# Varying the CDR side chains of an Fv against a Stenotrophomonas DUF3617 protein

How does an antibody grip a surface crowded with glutamates, glutamines and asparagines, with only a few aliphatic side chains among them? Polar groups are comfortable in water, so a binder has to compensate for each one it buries. That was the problem posed by this site on a DUF3617 domain-containing protein from Stenotrophomonas, which spans a helix, neighbouring strands and loops, and the C-terminal tail.

Target sequence: MMKTKVIAVMAAMLLLGTVQARPNAEWNLKGASRTEGKVVLTLVSKEPELTTANRQAAEQTATRQCATWGLATAELNGEIERVCDGRSRFGKCKRWQFTMPLQCNASAP

Starting Fv: VH: EVQLLESGGGVVQPGGSLRLSCAASGFKFDYYSLNWVRQAPGRGLEWVSAISFSGALTYYADSVKGRFTISRDNSKNTLYLQMNSLRAEDTAVYYCAKQGSLYYSRRNTWALDYWGQGTLVTVSS VL: DIVMTQSPLSLPVTPGEPASISCRSSQSLLASDGNNYLDWYLQKPGQSPQLLIYLASNRASGVPDRFSGSGSGTDFTLKISRVEAEDVGVYYCMQTLQYPRTFGQGTRLEIK

In silico complex, binder last:
């Protein structure tokens, strides 16, 4: 009885088209190498620059991946690349893809 | 040219507070972890604290946990150390140090490759 | 905490002669990637520390080739093949395997 009403309320909220803020900080795992301890993350954003929150989320995401391999925290391992991922009809960039290369710290034996 | 410039040192009473700053230039500040290292007069080096490149992770020596807070403002290229509940044993020169570049090595390195000139903190009654 | 122990604590040398400084850790610094997480620093009189050697054996940029590092596990050595007057200062080893980072006590190198 309670679960059915909760489901209906949740469905109604979704059907009312409440704007859900898409998290710009949700990094996707583009590449991973357990043997090298390398993690490559990508983020598509409507903003032309990474925020502090974006950078912290990337570090935490890569560090969680490092932990699944028994490795320590992640550090940047190269340049953060930004490329245009979508343009307006006038050719102005409206969406950017960021690529962040990270390296897991070694763990103690 | 990498430069690190500490400031904010001075004389303070036991139990007092002080905030150190480290102004950085000549490198991509938000790419690197940063460290505070101190040296009591006539003594050896002691690692104090580190903060990750994004600021998401912080680490402290046991001697300063709960009293010191490391932070960074990547928009100002500045590292901070907030020191509270200061004790006589906190008297030292405090160095800001940059953690090494992975770009110039095929290996992971966490060495402190550049150091500031240091700022003196004296805790005296 | 990993305790780092240096010897000797004082090292008087004659210019032109070799010098050797030992650093021992309370546990192995050999990590899963095959590297030893041990650095060497020099603090010249009145100056900030400077990096000499990283990952036990790699010279930092601009460090003369008379400096060399060796060792693995718990025992590490810094060698200076021919000591020069500019090498005077205090030498520190530091482990970077884990937090907290820890230094040795320092070895003061002096000219006789």
């Amino acid at each position: 009885m309670m679960k059915t009403k909760v489901i209906a309320v949740m469905a109604a909220m979704l059907l009312l088209g409440t704007v859900q803020a898409r998290p710009n900080a949700e990094w996707n795992l583009k590449g991973a190498s357990r043997t090298e301890g390398k993690v490559v993350l990508t983020l598509v954003s409507k903003e032309p620059e990474l925020t502090t929150a974006n950078r912290q989320a990337a570090e935490q995401t890569a560090t969680r991946q490092c932990a699944t391999w028994g490795l320590a925290t992640a550090e940047l391992n190269g340049e953060i690349e930004r490329v245009c991922d979508g343009r307006s009809r006038f050719g102005k960039c409206k969406r950017w893809q960021f690529t962040m290369p990270l390296q897991c710290n070694a763990s103690a034996p | 040219e990498v430069q690190l410039l500490e400031s904010g040192g001075g004389v303070v009473q036991p139990g007092g507070s002080l905030r150190l700053s480290c102004a950085a230039s000549g490198f991509k500040f938000d790419y690197y972890s940063l460290n505070w290292v101190r040296q009591a007069p006539g003594r050896g080096l002691e690692w104090v604290s580190a903060i990750s490149f994004s600021g998401a992770l912080t680490y402290y020596a046991d001697s300063v946990k709960g009293r010191f807070t490391i932070s960074r403002d990547n928009s100002k290229n500045t590292l901070y150390l907030q020191m509270n509940s200061l004790r006589a044993e906190d008297t030292a020169v405090y160095y800001c140090a940059k953690q090494g570049s992975l770009y110039y090595s095929r290996r992971n390195t966490w060495a402190l490759d550049y150091w500031g000139q240091g700022t003196l903190v004296t805790v005296s009654s | 905490d990993i305790v780092m122990t240096q010897s000797p604590l004082s090292l008087p040398v004659t210019p032109g002669e070799p010098a050797s400084i030992s650093c021992r850790s309370s546990q192995s610094l050999l990590a899963s990637d095959g590297n030893n997480y041990l650095d060497w620093y020099l603090q010249k009189p009145g100056q900030s520390p400077q990096l000499l050697i990283y990952l036990a054996s790699n010279r930092a940029s601009g460090v003369p080739d008379r400096f060399s590092g060796s060792g693995s596990g718990t025992d590490f050595t810094l060698k200076i093949s021919r000591v020069e007057a500019e090498d005077v200062g205090v030498y520190y080893c530091m482990q970077t395997l884990q937090y907290p980072r820890t230094f040795g006590q320092g070895t003061r190198l002096e000219i006789k």

Nothing here was measured: all structures and effects on binding were computed. Residues are numbered sequentially along each chain rather than by an antibody scheme. Binder residues carry VH or VL, and the rest belong to the target.

Initially, CDR-H2 lay against the helix at Arg55, Gln56 and Glu59, while CDR-H1 reached Leu76, Glu79 and Ile80. CDR-H3 met the strands, and VL touched the tail. Each trial was made on the best design so far, called the template.

## Trial 1: VH Y31S

VH Tyr31, in CDR-H1, rested on Leu76, Glu79 and Ile80, with hydrogen bonds to Glu79 and the Ile80 backbone. Given serine there, the variant was expected to bind less well than the template.

Serine only grazed Leu76, Gly78 and Ile80. The pose shifted, and the salt bridge from VH Lys28 to Glu79 was lost. A hydroxyl on so short a side chain probably could not stand in for the ring.

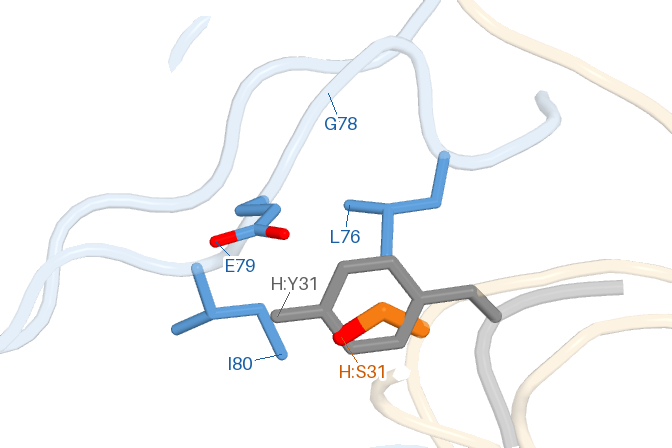
VH Y31S, with the old side chain in gray, the new one in orange, and target Leu76, Gly78, Glu79 and Ile80 in blue. Each close-up shows one of several predicted models, with close polar atoms joined by dashes; the text goes by what most predictions agree on, which may be fewer bonds.

## Trial 2: VH Y31L and VH L102F

VH Tyr31 became leucine, while VH Leu102, which touched Asn77 and Gln103 from CDR-H3, became phenylalanine. Per the model, the pair probably lowered affinity.

VH Leu31 kept only Leu76, and VH Phe102 hardly reached Asn77. Both positions lost contacts, so either could have been responsible.

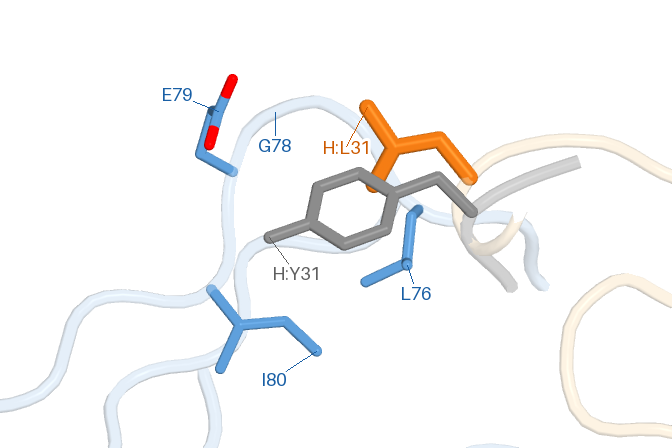
VH Y31L beside target Leu76, Gly78, Glu79 and Ile80.

## Trial 3: VH L57W and VL Y37R

VH Leu57 in CDR-H2 lay against Glu59 and Thr73, and VL Tyr37 in CDR-L1 against Ala106. The predicted effect of changing both was strongly detrimental to affinity.

The variant could not be placed reliably on the target. Tryptophan may have been too bulky, or arginine ill suited to covering a methyl group, but there were no trustworthy contacts to decide it.

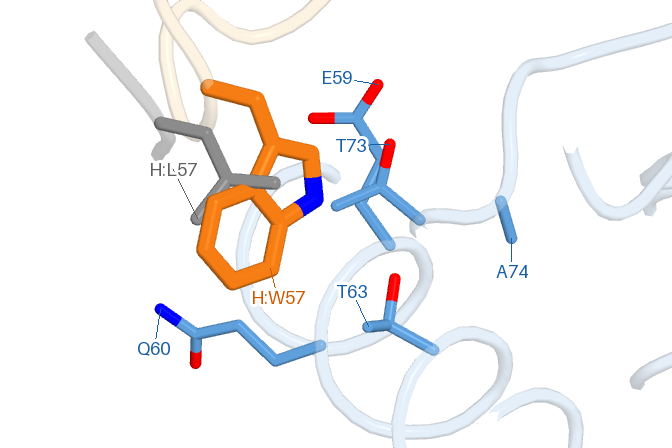
VH L57W with target Glu59, Gln60, Thr63, Thr73 and Ala74.

## Trial 4: VH Y31I

Isoleucine replaced the VH Tyr31 ring that spanned Leu76, Glu79 and Ile80. This variant was expected to fall short of the template in binding.

Like leucine, it held only Leu76, and VL Leu97 also slipped off Ala108. Hydrophobicity alone seemed insufficient where tyrosine had offered reach, a flat face and hydrogen bonds.

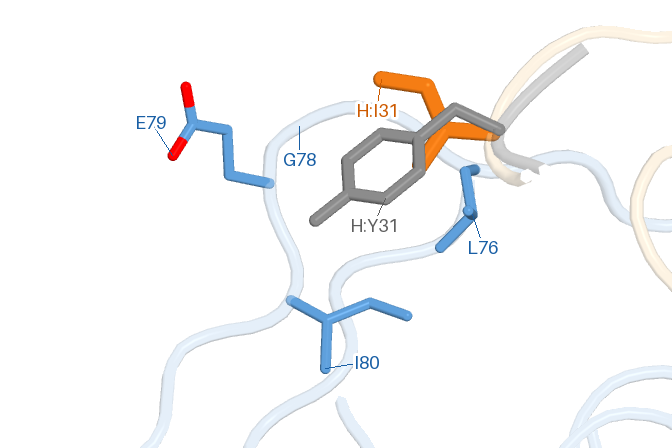
VH Y31I near target Leu76, Gly78, Glu79 and Ile80.

## Trial 5: VH A56L

VH Ala56, in CDR-H2, touched only Gln56 on the helix. According to the model, leucine probably boosted affinity, and this variant became the template.

VH Leu56 extended across Gln56, Glu59 and Gln60, although VH Ser54 stopped packing against Glu59. Glutamine and glutamate have nonpolar methylene groups beneath their polar tips, and covering these likely supplied the gain.

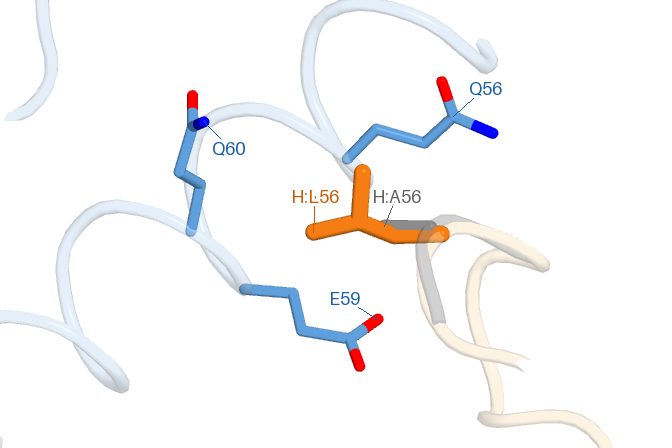
VH A56L against target Gln56, Glu59 and Gln60.

## Trial 6: VL S32T

In the new template, VL Ser32 of CDR-L1 only brushed Leu71, Ala106 and Ser107. Essentially no effect on affinity was expected from threonine, so serine stayed.

VL Thr32 hydrogen-bonded to the Ser107 backbone and touched Pro109, while VH Tyr31 lost its bond to Glu79. The gains and the loss may have cancelled, or each may have been worth little.

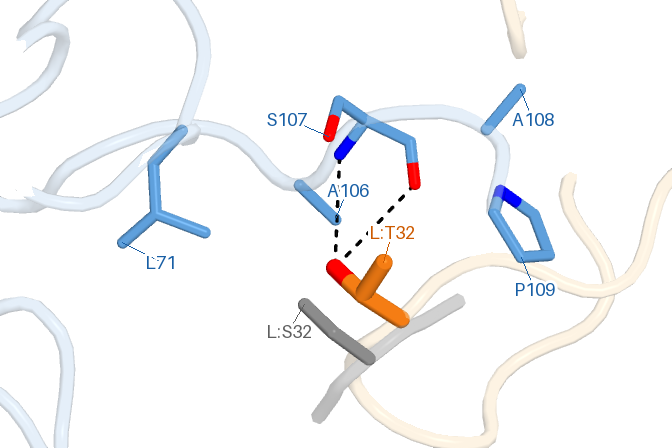
VL S32T with target Leu71 and Ala106 through Pro109.

## Trial 7: VH L56Q

VH Leu56 covered Gln56, Glu59 and Gln60. Given glutamine instead, predicted binding fell far below the template's.

VH Gln56 kept the two target glutamines but lost Glu59. Elsewhere, VH Tyr59 gained a hydrogen bond to Thr73, and VH Tyr31 lost the one to Glu79. These modest differences hardly explained so large a drop, though an amide probably costs more than leucine to remove from water.

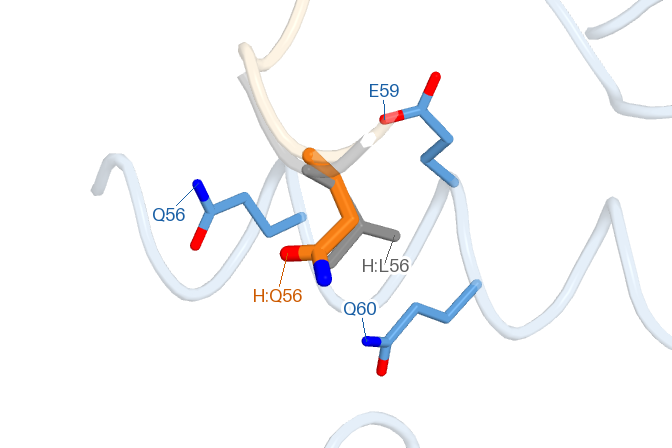
VH L56Q alongside target Gln56, Glu59 and Gln60.

## Trial 8: VH L56K and VH N108H

Lysine replaced VH Leu56 on the helix, and histidine replaced VH Asn108, which touched Gln103 from CDR-H3. Per the model, affinity probably dropped sharply.

No dependable binding pose emerged, so nearby Glu59 was no guarantee that a positive charge would help. The result fitted a nonpolar preference at VH 56, but the histidine could also have been the cause.

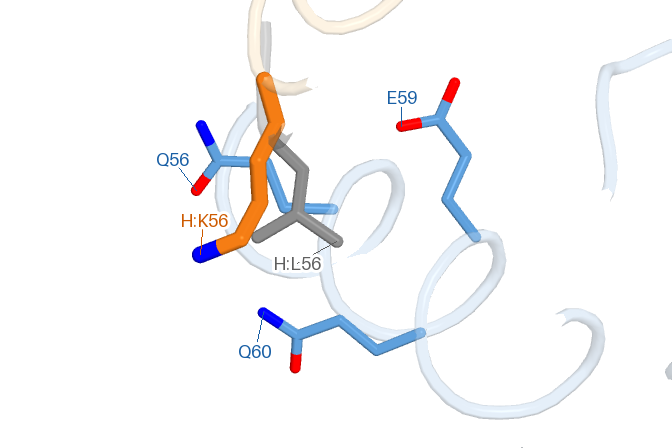
VH L56K with target Gln56, Glu59 and Gln60.

## Trial 9: VH W110N

VH Trp110, in CDR-H3, leaned on Glu75 and Asn105. The computed effect of asparagine on affinity was beneficial, and the change joined VH A56L in the template.

VH Asn110 made only faint contact with either residue, while VL Ser32 gained hydrogen bonds to the Ser107 backbone. Removing the indole may have let polar groups stay hydrated, or allowed VL to settle against the tail. Touching the target does not always make a side chain useful.

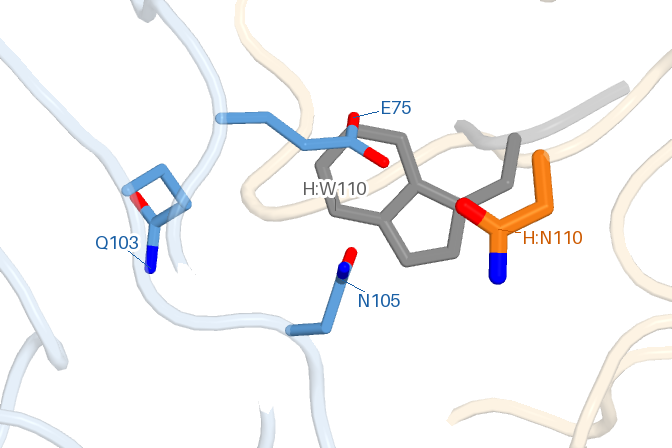
VH W110N near target Glu75, Gln103 and Asn105.

## Trial 10: VH F53E

VH Phe53, in CDR-H2, sat between helix and strands, contacting Glu59, Glu75, Leu76 and Leu102. With glutamate there, the variant was expected to bind far more weakly than the template.

Its position on the target was uncertain. The likely trouble was that the change stripped cover from two leucines and brought a negative charge toward two glutamates.

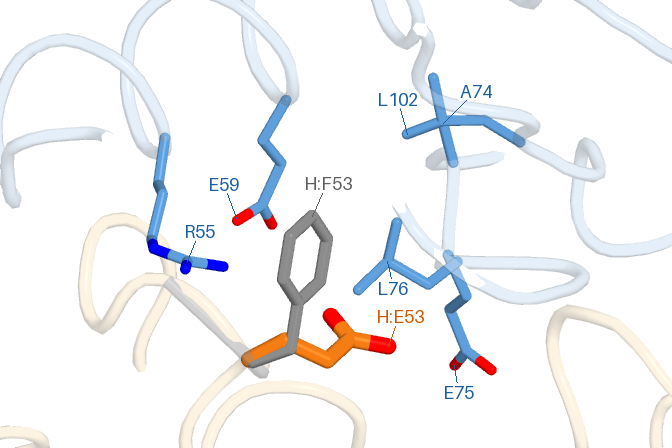
VH F53E, laid onto the template's pose, among target Arg55, Glu59, Glu75, Leu76 and Leu102.

## Trial 11: VL D33Y

VL Asp33, in CDR-L1, contacted just Ala106. The model suggested that tyrosine left affinity about where it was, and the template was retained.

VL Tyr33 reached Gly37, Leu71 and Ala106 and hydrogen-bonded to Gln103 and the Cys104 backbone. VH Tyr104 also met Asn77, and VL Ser32 met Ala106. The richer contacts did not explain the level outcome.

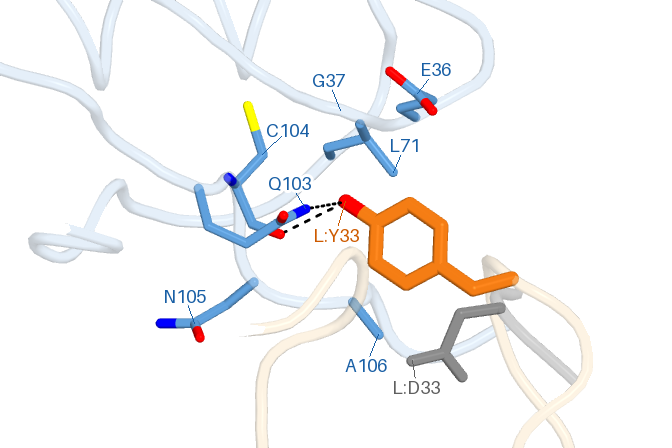
VL D33Y with target Gly37, Leu71, Gln103, Cys104 and Ala106.

## Trial 12: VH F53Y and VH L57Q

VH Phe53, lodged against Glu59, Glu75, Leu76 and Leu102, gained a hydroxyl, and VH Leu57, over Glu59 and Thr73, became glutamine. The predicted effect on affinity was severely detrimental.

No convincing complex was obtained. Both changes added polarity where CDR-H2 had made nonpolar contact, a plausible cost that could not be assigned to either alone.

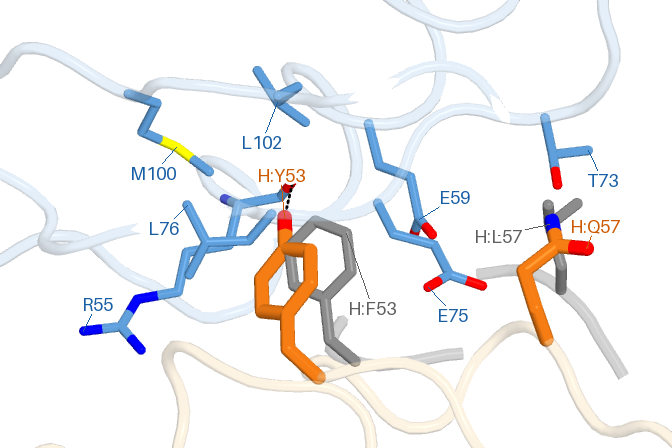
VH F53Y and VH L57Q with target Glu59, Thr73, Glu75, Leu76 and Leu102.

## Trial 13: VL L30F and VL D33Y

In CDR-L1, VL Leu30 skimmed Pro109 and VL Asp33 touched Ala106. Given both changes, the variant was expected to surpass the template in binding, and both were carried forward.

VL Phe30 still only skimmed Pro109. VL Tyr33 lay against Glu36, Gly37 and Leu71, again bonding to Gln103 and the Cys104 backbone. VL Ser32 gained contact with Ala106 but lost its backbone-to-backbone bond with Ser107. Since tyrosine alone had been neutral, phenylalanine may have helped indirectly by shaping the loop, though it was never tried by itself.

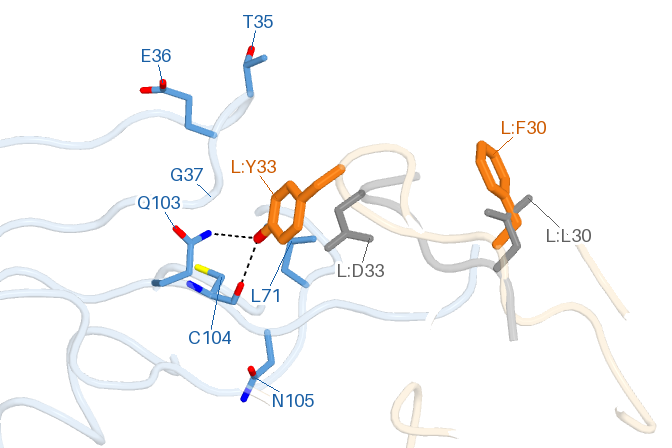
VL D33Y and VL L30F with target Glu36, Gly37, Leu71, Gln103 and Cys104.

## Trial 14: VL Y33S

VL Tyr33 now linked Glu36, Gly37 and Leu71 with Gln103 and Cys104. Per the model, serine probably lowered affinity a great deal.

VL Ser33 was left with a glancing contact to Ala106, and VL Ser32 lost its hold on Ala106 and Ser107. At least alongside VL Phe30, the tyrosine appeared to anchor this loop.

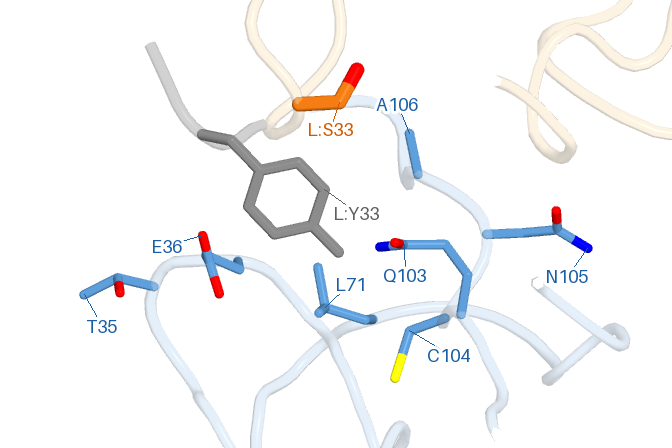
VL Y33S near target Glu36, Leu71, Gln103, Cys104 and Ala106.

## Trial 15: VH S52G and VH L57K

In CDR-H2, VH Ser52 hydrogen-bonded to Glu59, and VH Leu57 covered Glu59 and Thr73. The expected effect of the pair on affinity was highly detrimental, so the template stood.

The model found no pose it could support. Glycine removed a hydroxyl and may have loosened the loop, while lysine put charge at a nonpolar contact. Their shares of the loss remained unknown.

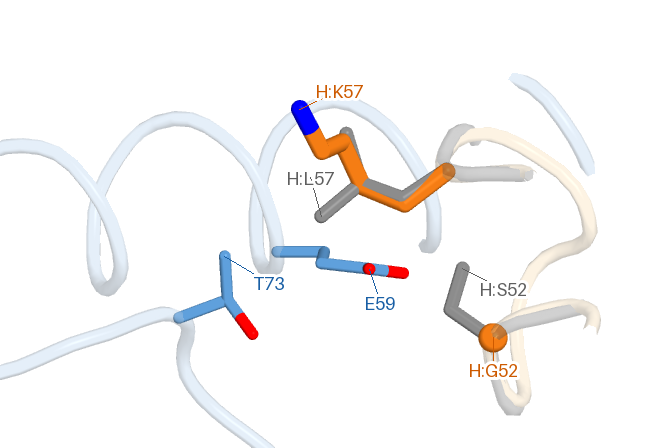
VH L57K and VH S52G, laid onto the template's pose, beside target Glu59 and Thr73.

## The resulting design

The best design came from trial 13 and carried VH A56L, VH W110N, VL L30F and VL D33Y. It was predicted to bind far better than the starting Fv, with a confidently modelled interface.

Final Fv: VH: EVQLLESGGGVVQPGGSLRLSCAASGFKFDYYSLNWVRQAPGRGLEWVSAISFSGLLTYYADSVKGRFTISRDNSKNTLYLQMNSLRAEDTAVYYCAKQGSLYYSRRNTNALDYWGQGTLVTVSS VL: DIVMTQSPLSLPVTPGEPASISCRSSQSLFASYGNNYLDWYLQKPGQSPQLLIYLASNRASGVPDRFSGSGSGTDFTLKISRVEAEDVGVYYCMQTLQYPRTFGQGTRLEIK

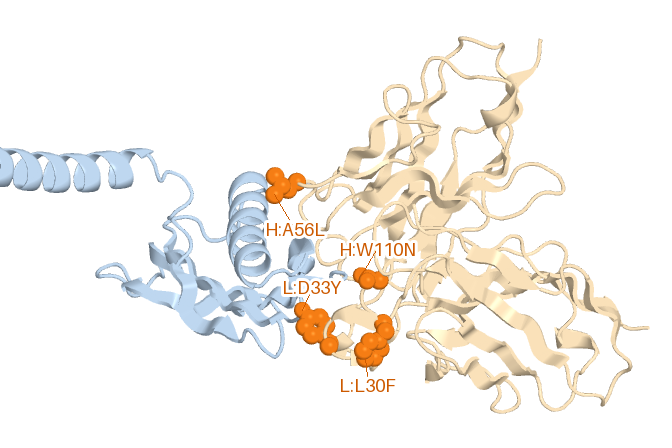
The final complex, with the target pale blue, the binder pale orange, and side chains that differ from the start as orange spheres.

## What this target wants from a binder

The predictions favored nonpolar CDR-H2 side chains despite the polar surface: phenylalanine at VH 53 between helix and strands, and leucine at VH 56 along the helix. Leucine also looked safest at VH 57, although it was only replaced in pairs. Around these, VH Ser52 and VH Ser54 bonded to Glu59, VH Ser33 and VH Gln99 bonded to Glu75, and salt bridges joined VH Lys28 to Glu79 and VH Asp30 to Arg55. None of those polar residues was tested alone.

On the flanks, the model preferred tyrosines that both packed and hydrogen-bonded to the target backbone, at VH 31 and, together with VL Phe30, at VL 33. At VH 110 it preferred a small polar asparagine to tryptophan.

The predictions argued against trading either tyrosine for a smaller side chain, and against adding charge or polarity at VH 53, VH 56 or VH 57, even where a neighbouring glutamate made lysine look attractive.